# Nanobody mutations at the interface with a DUF1090 protein

The target was a DUF1090 domain-containing protein from *Novacetimonas cocois*.

Target sequence: MKIRAPFFCLAYLTITCSAIARAEDRFPDDVAVFVHDADICRYLSGEWDSSLPERRKDALTKEIGKKCGDIYERQKRIEEKYSKNQDVMMKLKSYDF

Starting nanobody, numbered sequentially like the target rather than by an antibody scheme: QVQLVESGGGLVQPGGSLRLSCAASRSISGINAMGWYRQAPGKERESVASHGIGGATNYADSVKGRFTISRDNAKNTVYLQMNSLKPEDTAVYYCTTRDFRTGEESWGQGTQVTVSS

Structure prediction before any mutation:
Amino acid sequence: MKIRAPFFCLAYLTITCSAIARAEDRFPDDVAVFVHDADICRYLSGEWDSSLPERRKDALTKEIGKKCGDIYERQKRIEEKYSKNQDVMMKLKSYDF
Amino acid sequence: QVQLVESGGGLVQPGGSLRLSCAASRSISGINAMGWYRQAPGKERESVASHGIGGATNYADSVKGRFTISRDNAKNTVYLQMNSLKPEDTAVYYCTTRDFRTGEESWGQGTQVTVSS
Repeated sequence: MKIRAPFFCLAYLTITCSAIARAEDRFPDDVAVFVHDADICRYLSGEWDSSLPERRKDALTKEIGKKCGDIYERQKRIEEKYSKNQDVMMKLKSYDF
Repeated sequence: QVQLVESGGGLVQPGGSLRLSCAASRSISGINAMGWYRQAPGKERESVASHGIGGATNYADSVKGRFTISRDNAKNTVYLQMNSLKPEDTAVYYCTTRDFRTGEESWGQGTQVTVSS
């Protein structure tokens, strides 16, 4: 009831509630899922380096391939669907897939 | 296997600029990473710059602010703009790719960059 997570959020963690409220400028659910996955893919790609031990390079390449194999095609579908949404298109252009 | 051909190397005075190009024999868009590495005489090869999927870029500390990696997927080409060159930048520069879907890695034969007065 009132003393559970909702009360705790409202009374104690205004920064958390403010972050949630600011996140209400966030994108449609399918765009949000894509952005989450795209961020992971960009992060994993940034961790890869040819100077890494071979076993580490192979493991990272496998993870990137598994998580990101269709990311380019997904980006194109989202861009087509939201082509008139300037906020979505600006966010999608931040990824160079 | 992707074939990579580097160009744009040469002799330049300290403080000068060069732009290296790396042309790929097939598409480098999608799930490919591109990178530049260099090897100076008597030293181990080191990563200089990389352009991952999704716009991720990485630079060696020694070149940050001076070098810029970019790619033009329509031309299947990656570039390394090198500004404010120093004698320490003298090396053979290699272009590489990694196809993250297949694990294929390819290297060019290298292009010499010499920074000397």

All structures and binding outcomes here were predicted computationally, and none has been measured.

## Contacts across the CDR loops

Step 1 changed binder glycine 52 to leucine and glycine 54 to methionine, both in CDR2. Gly52 had grazed target Ser45 and Asp96, while the Gly54 backbone hydrogen-bonded to target Arg42 and Asp96. The pair was predicted to destabilize the complex and was dropped. The new side chains both met target Ser45, but the backbone bonds at 54 disappeared, as did binder Ile53's bond to that serine. Adding both may have crowded this version of the loop.

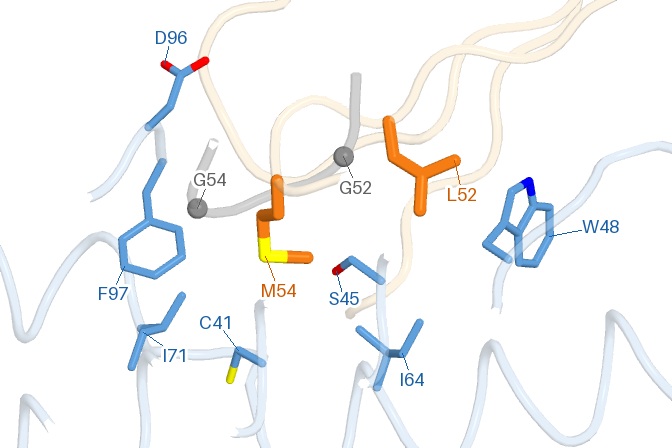
Glycine 52 to leucine and glycine 54 to methionine near target Ser45, Trp48 and Phe97, with old side chains gray, new ones orange and target residues blue. The close-ups each come from a single predicted structure, whose polar contacts are dashed; only those that persist from model to model count as bonds in the text.

Step 2 changed CDR3 arginine 98 to glycine and phenylalanine 100 to tyrosine. Arg98 had rested on target Trp48 and hydrogen-bonded to Thr61, close to the like-charged Lys57. Phe100 had lain against target Trp48, Thr61 and Ile64. The variant was a far poorer predicted binder and was discarded. It could not be placed reliably, though altering both contacts with the tryptophan plausibly weakened an anchor.

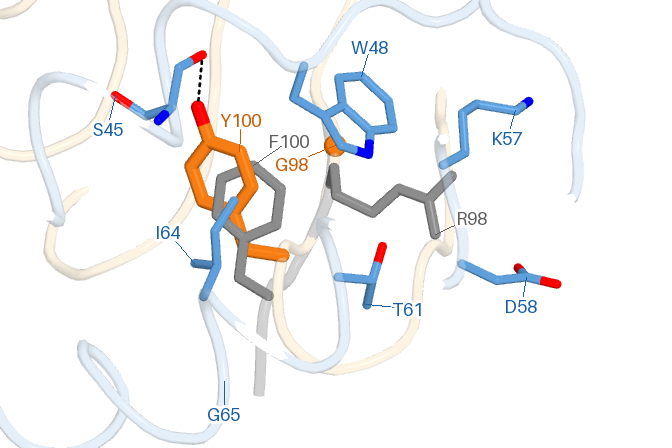
Arginine 98 to glycine and phenylalanine 100 to tyrosine near target Trp48, Lys57, Thr61 and Ile64.

In step 3, CDR1 glycine 30 went to lysine and CDR2 isoleucine 53 to leucine. Gly30 had only skimmed target Tyr72 and Phe97. Ile53 had contacted target Cys41, Cys68 and Phe97, with a backbone bond to Ser45. This design was predicted to bind better and became the parent, the running best on which later mutations were made. Lys30 lay against target Tyr72, and Leu53 kept the isoleucine's contacts while also packing against Ser45. Either improvement in fit could have contributed.

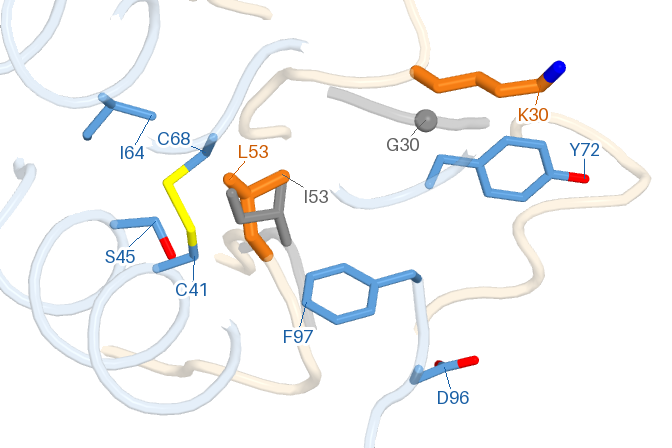
Glycine 30 to lysine and isoleucine 53 to leucine near target Cys41, Ser45, Cys68, Tyr72 and Phe97.

## The surfaces around target Trp48 and Ser45

Step 4 changed CDR2 asparagine 58 to tyrosine and CDR3 glutamate 105 to tryptophan. Asn58 had lightly touched target Gly46, Trp48 and Asp49, and Glu105 had formed a salt bridge with target Lys57. Predicted binding was worse, so the parent was kept. No dependable arrangement emerged, leaving the lost charge pair and the added aromatic bulk as possible causes.

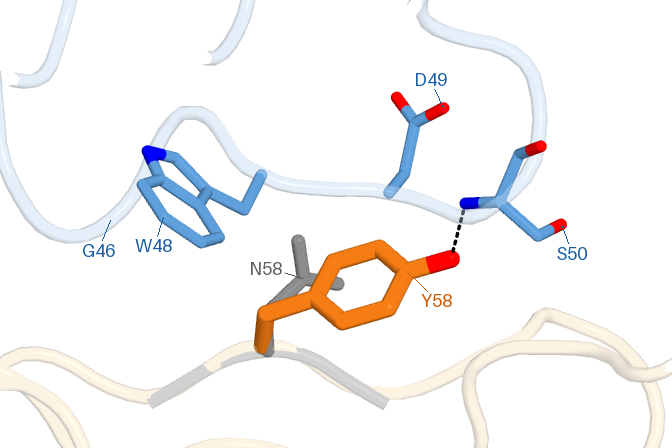
Asparagine 58 to tyrosine near target Gly46, Trp48, Asp49 and Ser50.

Step 5 took binder phenylalanine 100 to tryptophan, at a site formed by target Ser45, Trp48, Thr61 and Ile64. The mutation was predicted to destabilize the complex and was not retained. The binder's position became uncertain; the larger indole ring may not have fitted the space occupied by phenylalanine.

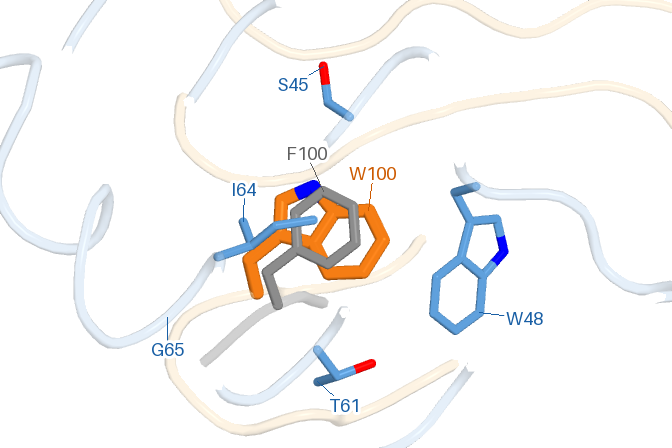
Phenylalanine 100 to tryptophan among target Ser45, Trp48, Thr61 and Ile64.

Step 6 changed binder leucine 53 to lysine. The leucine had sat among target Cys41, Ser45, Cys68 and Phe97. The variant was predicted to bind far worse and was rejected. Its contacts could not be assigned with confidence, but placing a charge in this largely nonpolar patch would probably cost hydration without supplying a partner.

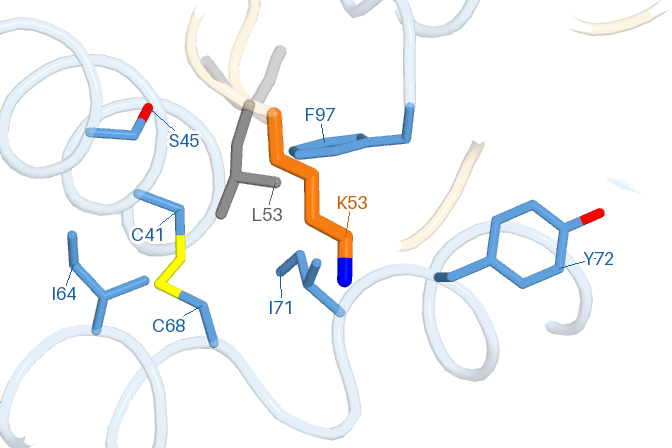
Leucine 53 to lysine, with the variant laid onto the parent's pose, near target Cys41, Ser45, Cys68 and Phe97.

Step 7 changed binder phenylalanine 100 to tyrosine alone, again where the ring had met target Ser45, Trp48, Thr61 and Ile64. The result was a far poorer predicted binder, and Phe100 stayed. No trustworthy binding geometry was found. Since tyrosine adds only a hydroxyl and tryptophan had also fared poorly, the site appeared to have little tolerance for extra size or polarity.

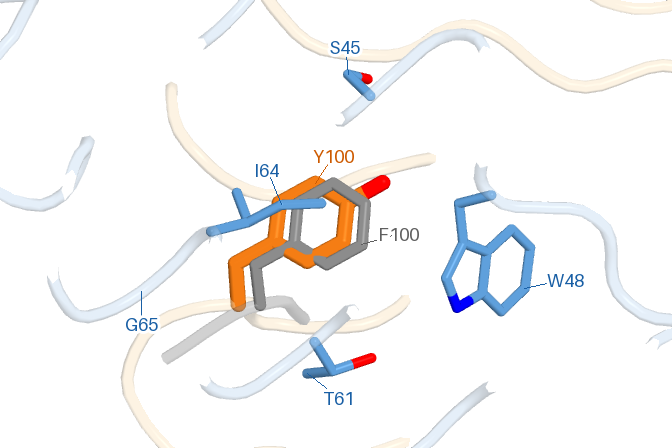
Phenylalanine 100 to tyrosine among target Ser45, Trp48, Thr61 and Ile64.

## The CDR2 tip and its neighbours

Step 8 changed binder glycine 54 to methionine by itself. In this parent, Gly54 had offered a backbone hydrogen bond to target Arg42. The mutation was predicted to stabilize the complex greatly and was carried forward. Met54 reached among target Ala38, Arg42, Ile71, Tyr72 and Tyr95, and its backbone bonded to Tyr72. Binder Gly55 gained a backbone bond to target Tyr95, and binder His51 met target Phe97.

Filling this mostly hydrophobic pocket with a flexible side chain apparently outweighed the loss of binder Arg98's salt bridges to target Glu54 and Asp58. In step 1, with different neighbours, the methionine had settled elsewhere, against target Cys41, Ser45 and Phe97.

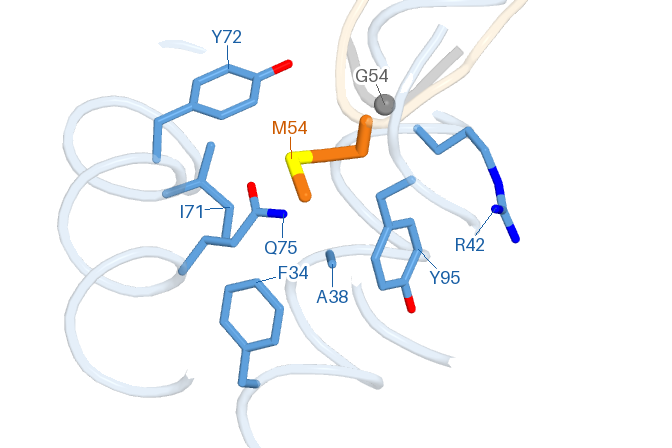
Glycine 54 to methionine among target Ala38, Arg42, Ile71, Tyr72 and Tyr95.

Step 9 changed binder methionine 54 to asparagine and phenylalanine 100 to glutamate. Met54 had occupied the pocket by target Ile71 and Tyr95, while Phe100 had contacted target Ser45, Trp48 and Ile64. The pair was predicted to bind far worse and was dropped. The model gave no credible placement, probably because hydrophobic contacts in both loops had been given polar replacements.

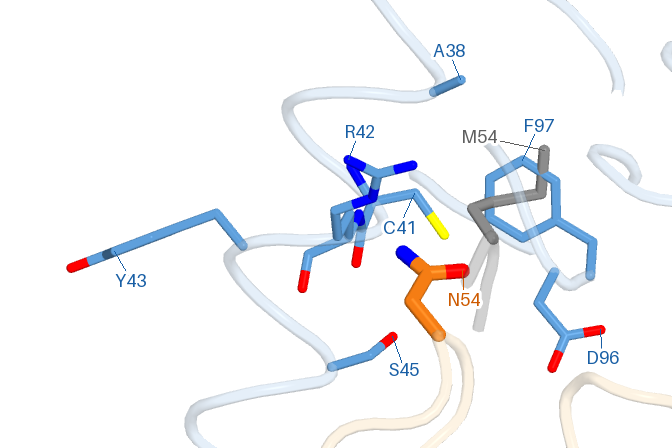
Methionine 54 to asparagine near target Ala38, Arg42, Asp96 and Phe97.

In step 10, binder glycine 52 went to isoleucine and CDR3 arginine 101 to asparagine. Gly52 had brushed target Ser45 and Phe97, and Arg101 had hydrogen-bonded to the backbone of target Gly69. A large destabilization was predicted, so the parent stood. Ile52 pressed against target Ser45, binder Leu53 lost its hold on that serine, and Asn101 scarcely reached the target. The β-branched isoleucine may have distorted CDR2, although its effect was not separated from that of Asn101.

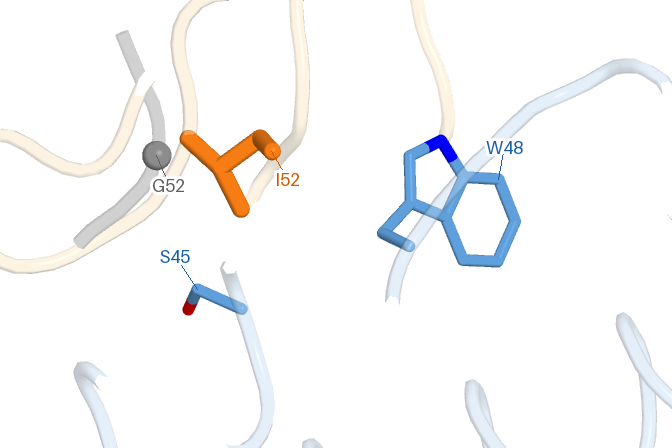
Glycine 52 to isoleucine beside target Ser45 and Trp48.

Step 11 changed only binder glycine 52 to leucine, at the same loose contact with target Ser45 and Phe97. Predicted binding was essentially unchanged, and the mutation was not adopted. Leu52 rested on target Ser45 and binder Thr57 met target Phe97, but binder Leu53 lost target Cys68. The gains and the loss may have cancelled.

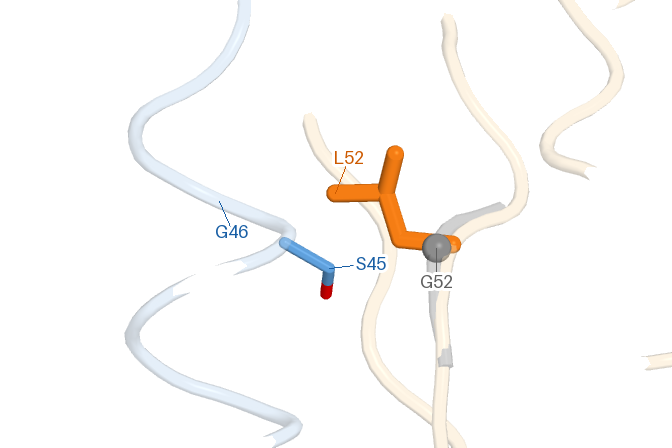
Glycine 52 to leucine beside target Ser45 and Gly46.

## CDR1 and the flanks of CDR3

Step 12 changed CDR1 isoleucine 31 to phenylalanine. Ile31 had made marginal contact with target Cys68, Gly69 and Tyr72. The variant was predicted to bind about as well as the parent, which was retained. The ring spread across target Ile64, Gly65, Cys68 and Gly69, while binder Leu53 again lost Cys68. Contact seemed to have been partly redistributed rather than simply added.

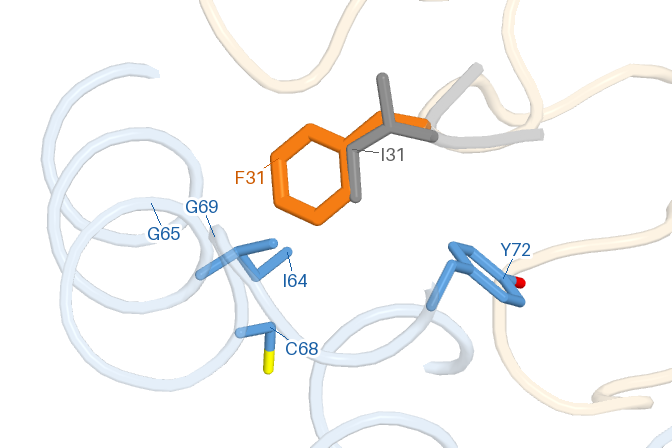
Isoleucine 31 to phenylalanine along target Ile64, Gly65, Cys68 and Gly69.

Step 13 changed binder arginine 98 to leucine and glutamate 105 to threonine. Arg98 had leaned on target Trp48, while Glu105 had by now only a faint association with target Trp48, Ser50 and Lys57. The pair was neutral for predicted stability and was set aside. Leu98 preserved the tryptophan contact, and Thr105 made no lasting contact. Neither original charge therefore appeared essential in this parent.

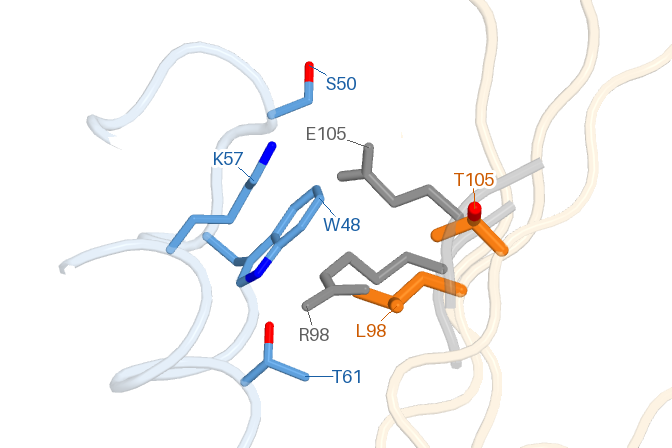
Arginine 98 to leucine and glutamate 105 to threonine near target Trp48, Ser50, Lys57 and Thr61.

## CDR2 between target Ser45 and Tyr72

Step 14 changed binder methionine 54 to asparagine alone, where the methionine had contacted target Ala38, Arg42, Ile71, Tyr72 and Tyr95. It gave a far poorer predicted binder, and Met54 was kept. The nanobody shifted, with Asn54 lying against target Arg42 and Asp96 and bonding to the Asp96 backbone. That hydrogen bond apparently could not compensate for vacating the pocket.

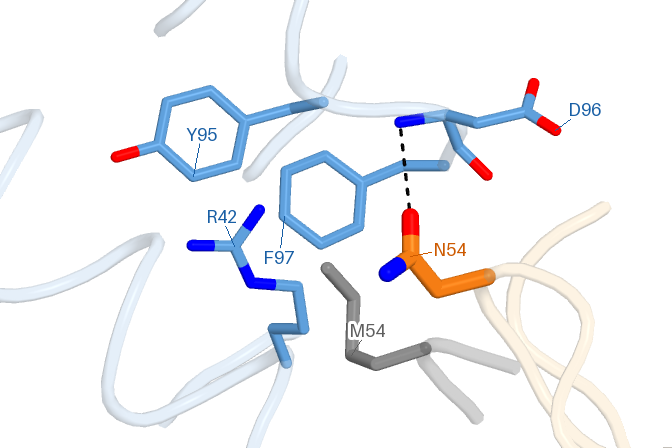
Methionine 54 to asparagine, with the parent laid onto the new pose, near target Arg42, Tyr95, Asp96 and Phe97.

Step 15 took binder glycine 52 to glutamate, at its glancing contact with target Ser45 and Phe97. The mutation was predicted to destabilize the complex severely and was discarded. Glu52 lay against target Ser45 and Trp48 without a charge partner. Binder Met54 lost its packing against target Tyr72, and binder Gly55 its bond to target Tyr95. Because leucine had been tolerated, charge was a likelier problem than size.

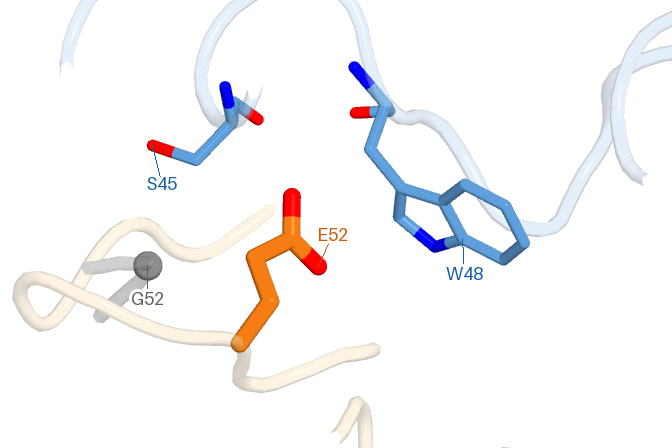
Glycine 52 to glutamate beside target Ser45 and Trp48.

Step 16 changed binder lysine 30 to tyrosine and leucine 53 to glutamine. Lys30 had lain on target Tyr72, and Leu53 had contacted target Cys41, Ser45 and Cys68. The design was predicted to bind far worse and was not kept. The binder moved: Tyr30 retained target Tyr72 and hydrogen-bonded to Glu73, but Gln53 hardly engaged the target and lacked the backbone bond to Ser45. Polarity at 53 was the likelier cause, consistent with step 6, though glutamine was not tested alone.

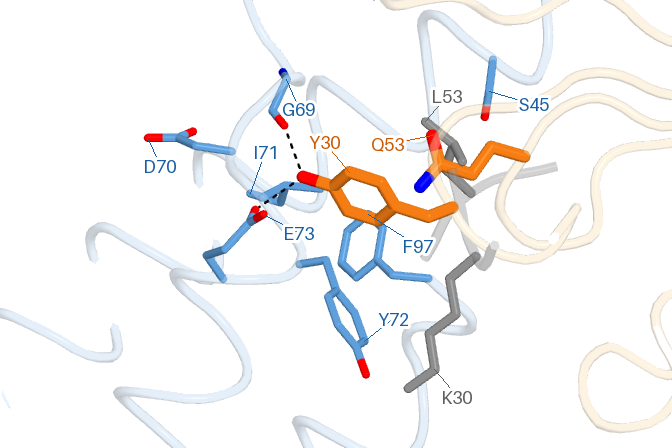
Lysine 30 to tyrosine and leucine 53 to glutamine near target Ser45, Ile71, Tyr72, Glu73 and Phe97.

## CDR3 along the target Thr61–Gly69 helix

Step 17 changed binder glycine 52 to leucine and arginine 98 to tyrosine. Gly52 had grazed target Ser45 and Phe97, and Arg98 had rested on target Trp48. This was a better predicted binder and became the parent. Leu52 met target Ser45, while Tyr98 lay against target Trp48 and Thr61 and hydrogen-bonded to the threonine. Binder Glu105 gained a bond to target Ser50 as binder Tyr37 lost one.

Leu52 alone had been neutral in the same parent, so the gain probably came from Tyr98, alone or together with the leucine. Tyrosine offered both an aromatic face and a hydroxyl, without a positive charge near target Lys57.

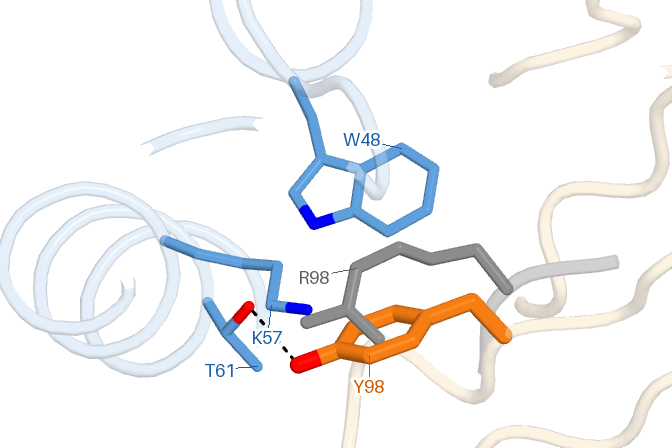
Arginine 98 to tyrosine near target Trp48, Lys57 and Thr61.

Step 18 changed binder arginine 101 to valine. The arginine had lain against target Gly69. Predicted binding stayed about level, and Arg101 was retained. Val101 only skimmed target Gly65 and Gly69, while binder Met54 and Gly55 gained backbone bonds to target Arg42. The arginine's contact thus seemed dispensable in this parent.

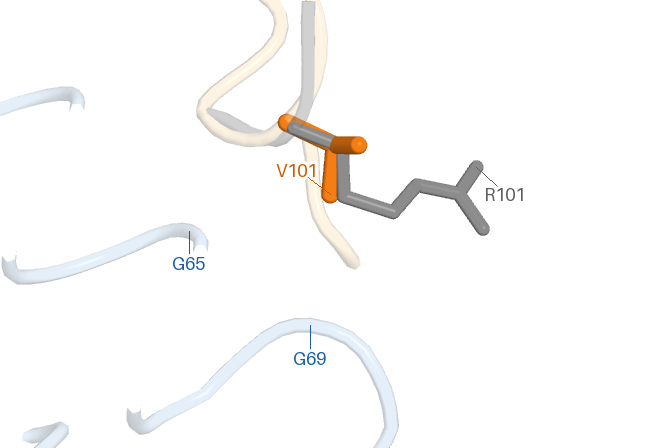
Arginine 101 to valine near target Gly65 and Gly69.

## The resulting interface

The best design came from step 17 and carried Lys30, Leu52, Leu53, Met54 and Tyr98. It was predicted to bind far better than the starting nanobody, with a confidently modelled interface.

Final sequence: QVQLVESGGGLVQPGGSLRLSCAASRSISKINAMGWYRQAPGKERESVASHLLMGATNYADSVKGRFTISRDNAKNTVYLQMNSLKPEDTAVYYCTTYDFRTGEESWGQGTQVTVSS

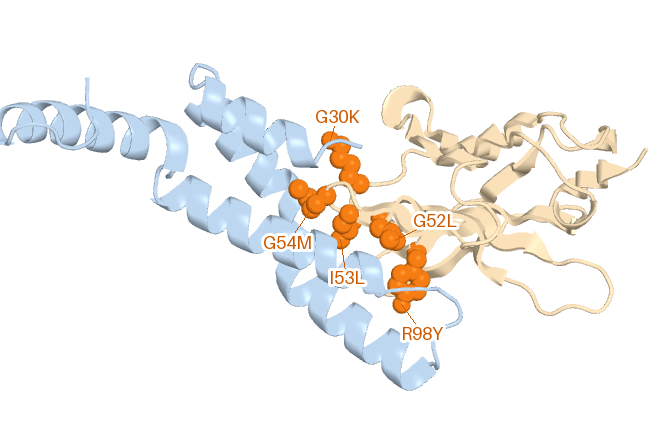
The final complex, with the target pale blue, the binder pale orange and side chains that differ from the start as orange spheres.

The predictions favored nonpolar anchors in both CDR2 and CDR3. In CDR2, the clearest preference was for methionine at 54, reaching the pocket lined by target Ala38, Arg42, Ile71, Tyr72 and Tyr95. Beside it, position 53 suited an aliphatic residue such as leucine, with its backbone bonded to target Ser45. In CDR3, position 100 called for phenylalanine against target Trp48 and Ile64, and 98 appeared best served by a tyrosine spanning target Trp48 and Thr61.

Around these anchors, binder Lys30 covered target Tyr72, and binder Tyr37 and Glu105 supplied polar contacts near target Ser50 and Lys57. Position 52 accepted glycine or leucine, depending on its neighbours, and positions 31, 101 and 105 each allowed a substitution in at least one design.

The predictions disfavored glutamate at 52, lysine at 53, asparagine at 54, and tyrosine or tryptophan at 100. Isoleucine at 52, glutamine at 53 and aromatics at 58 and 105 were also suspect, though tested only in pairs. Overall, they favored close hydrophobic fit that left the CDR2 backbone bonded to the target.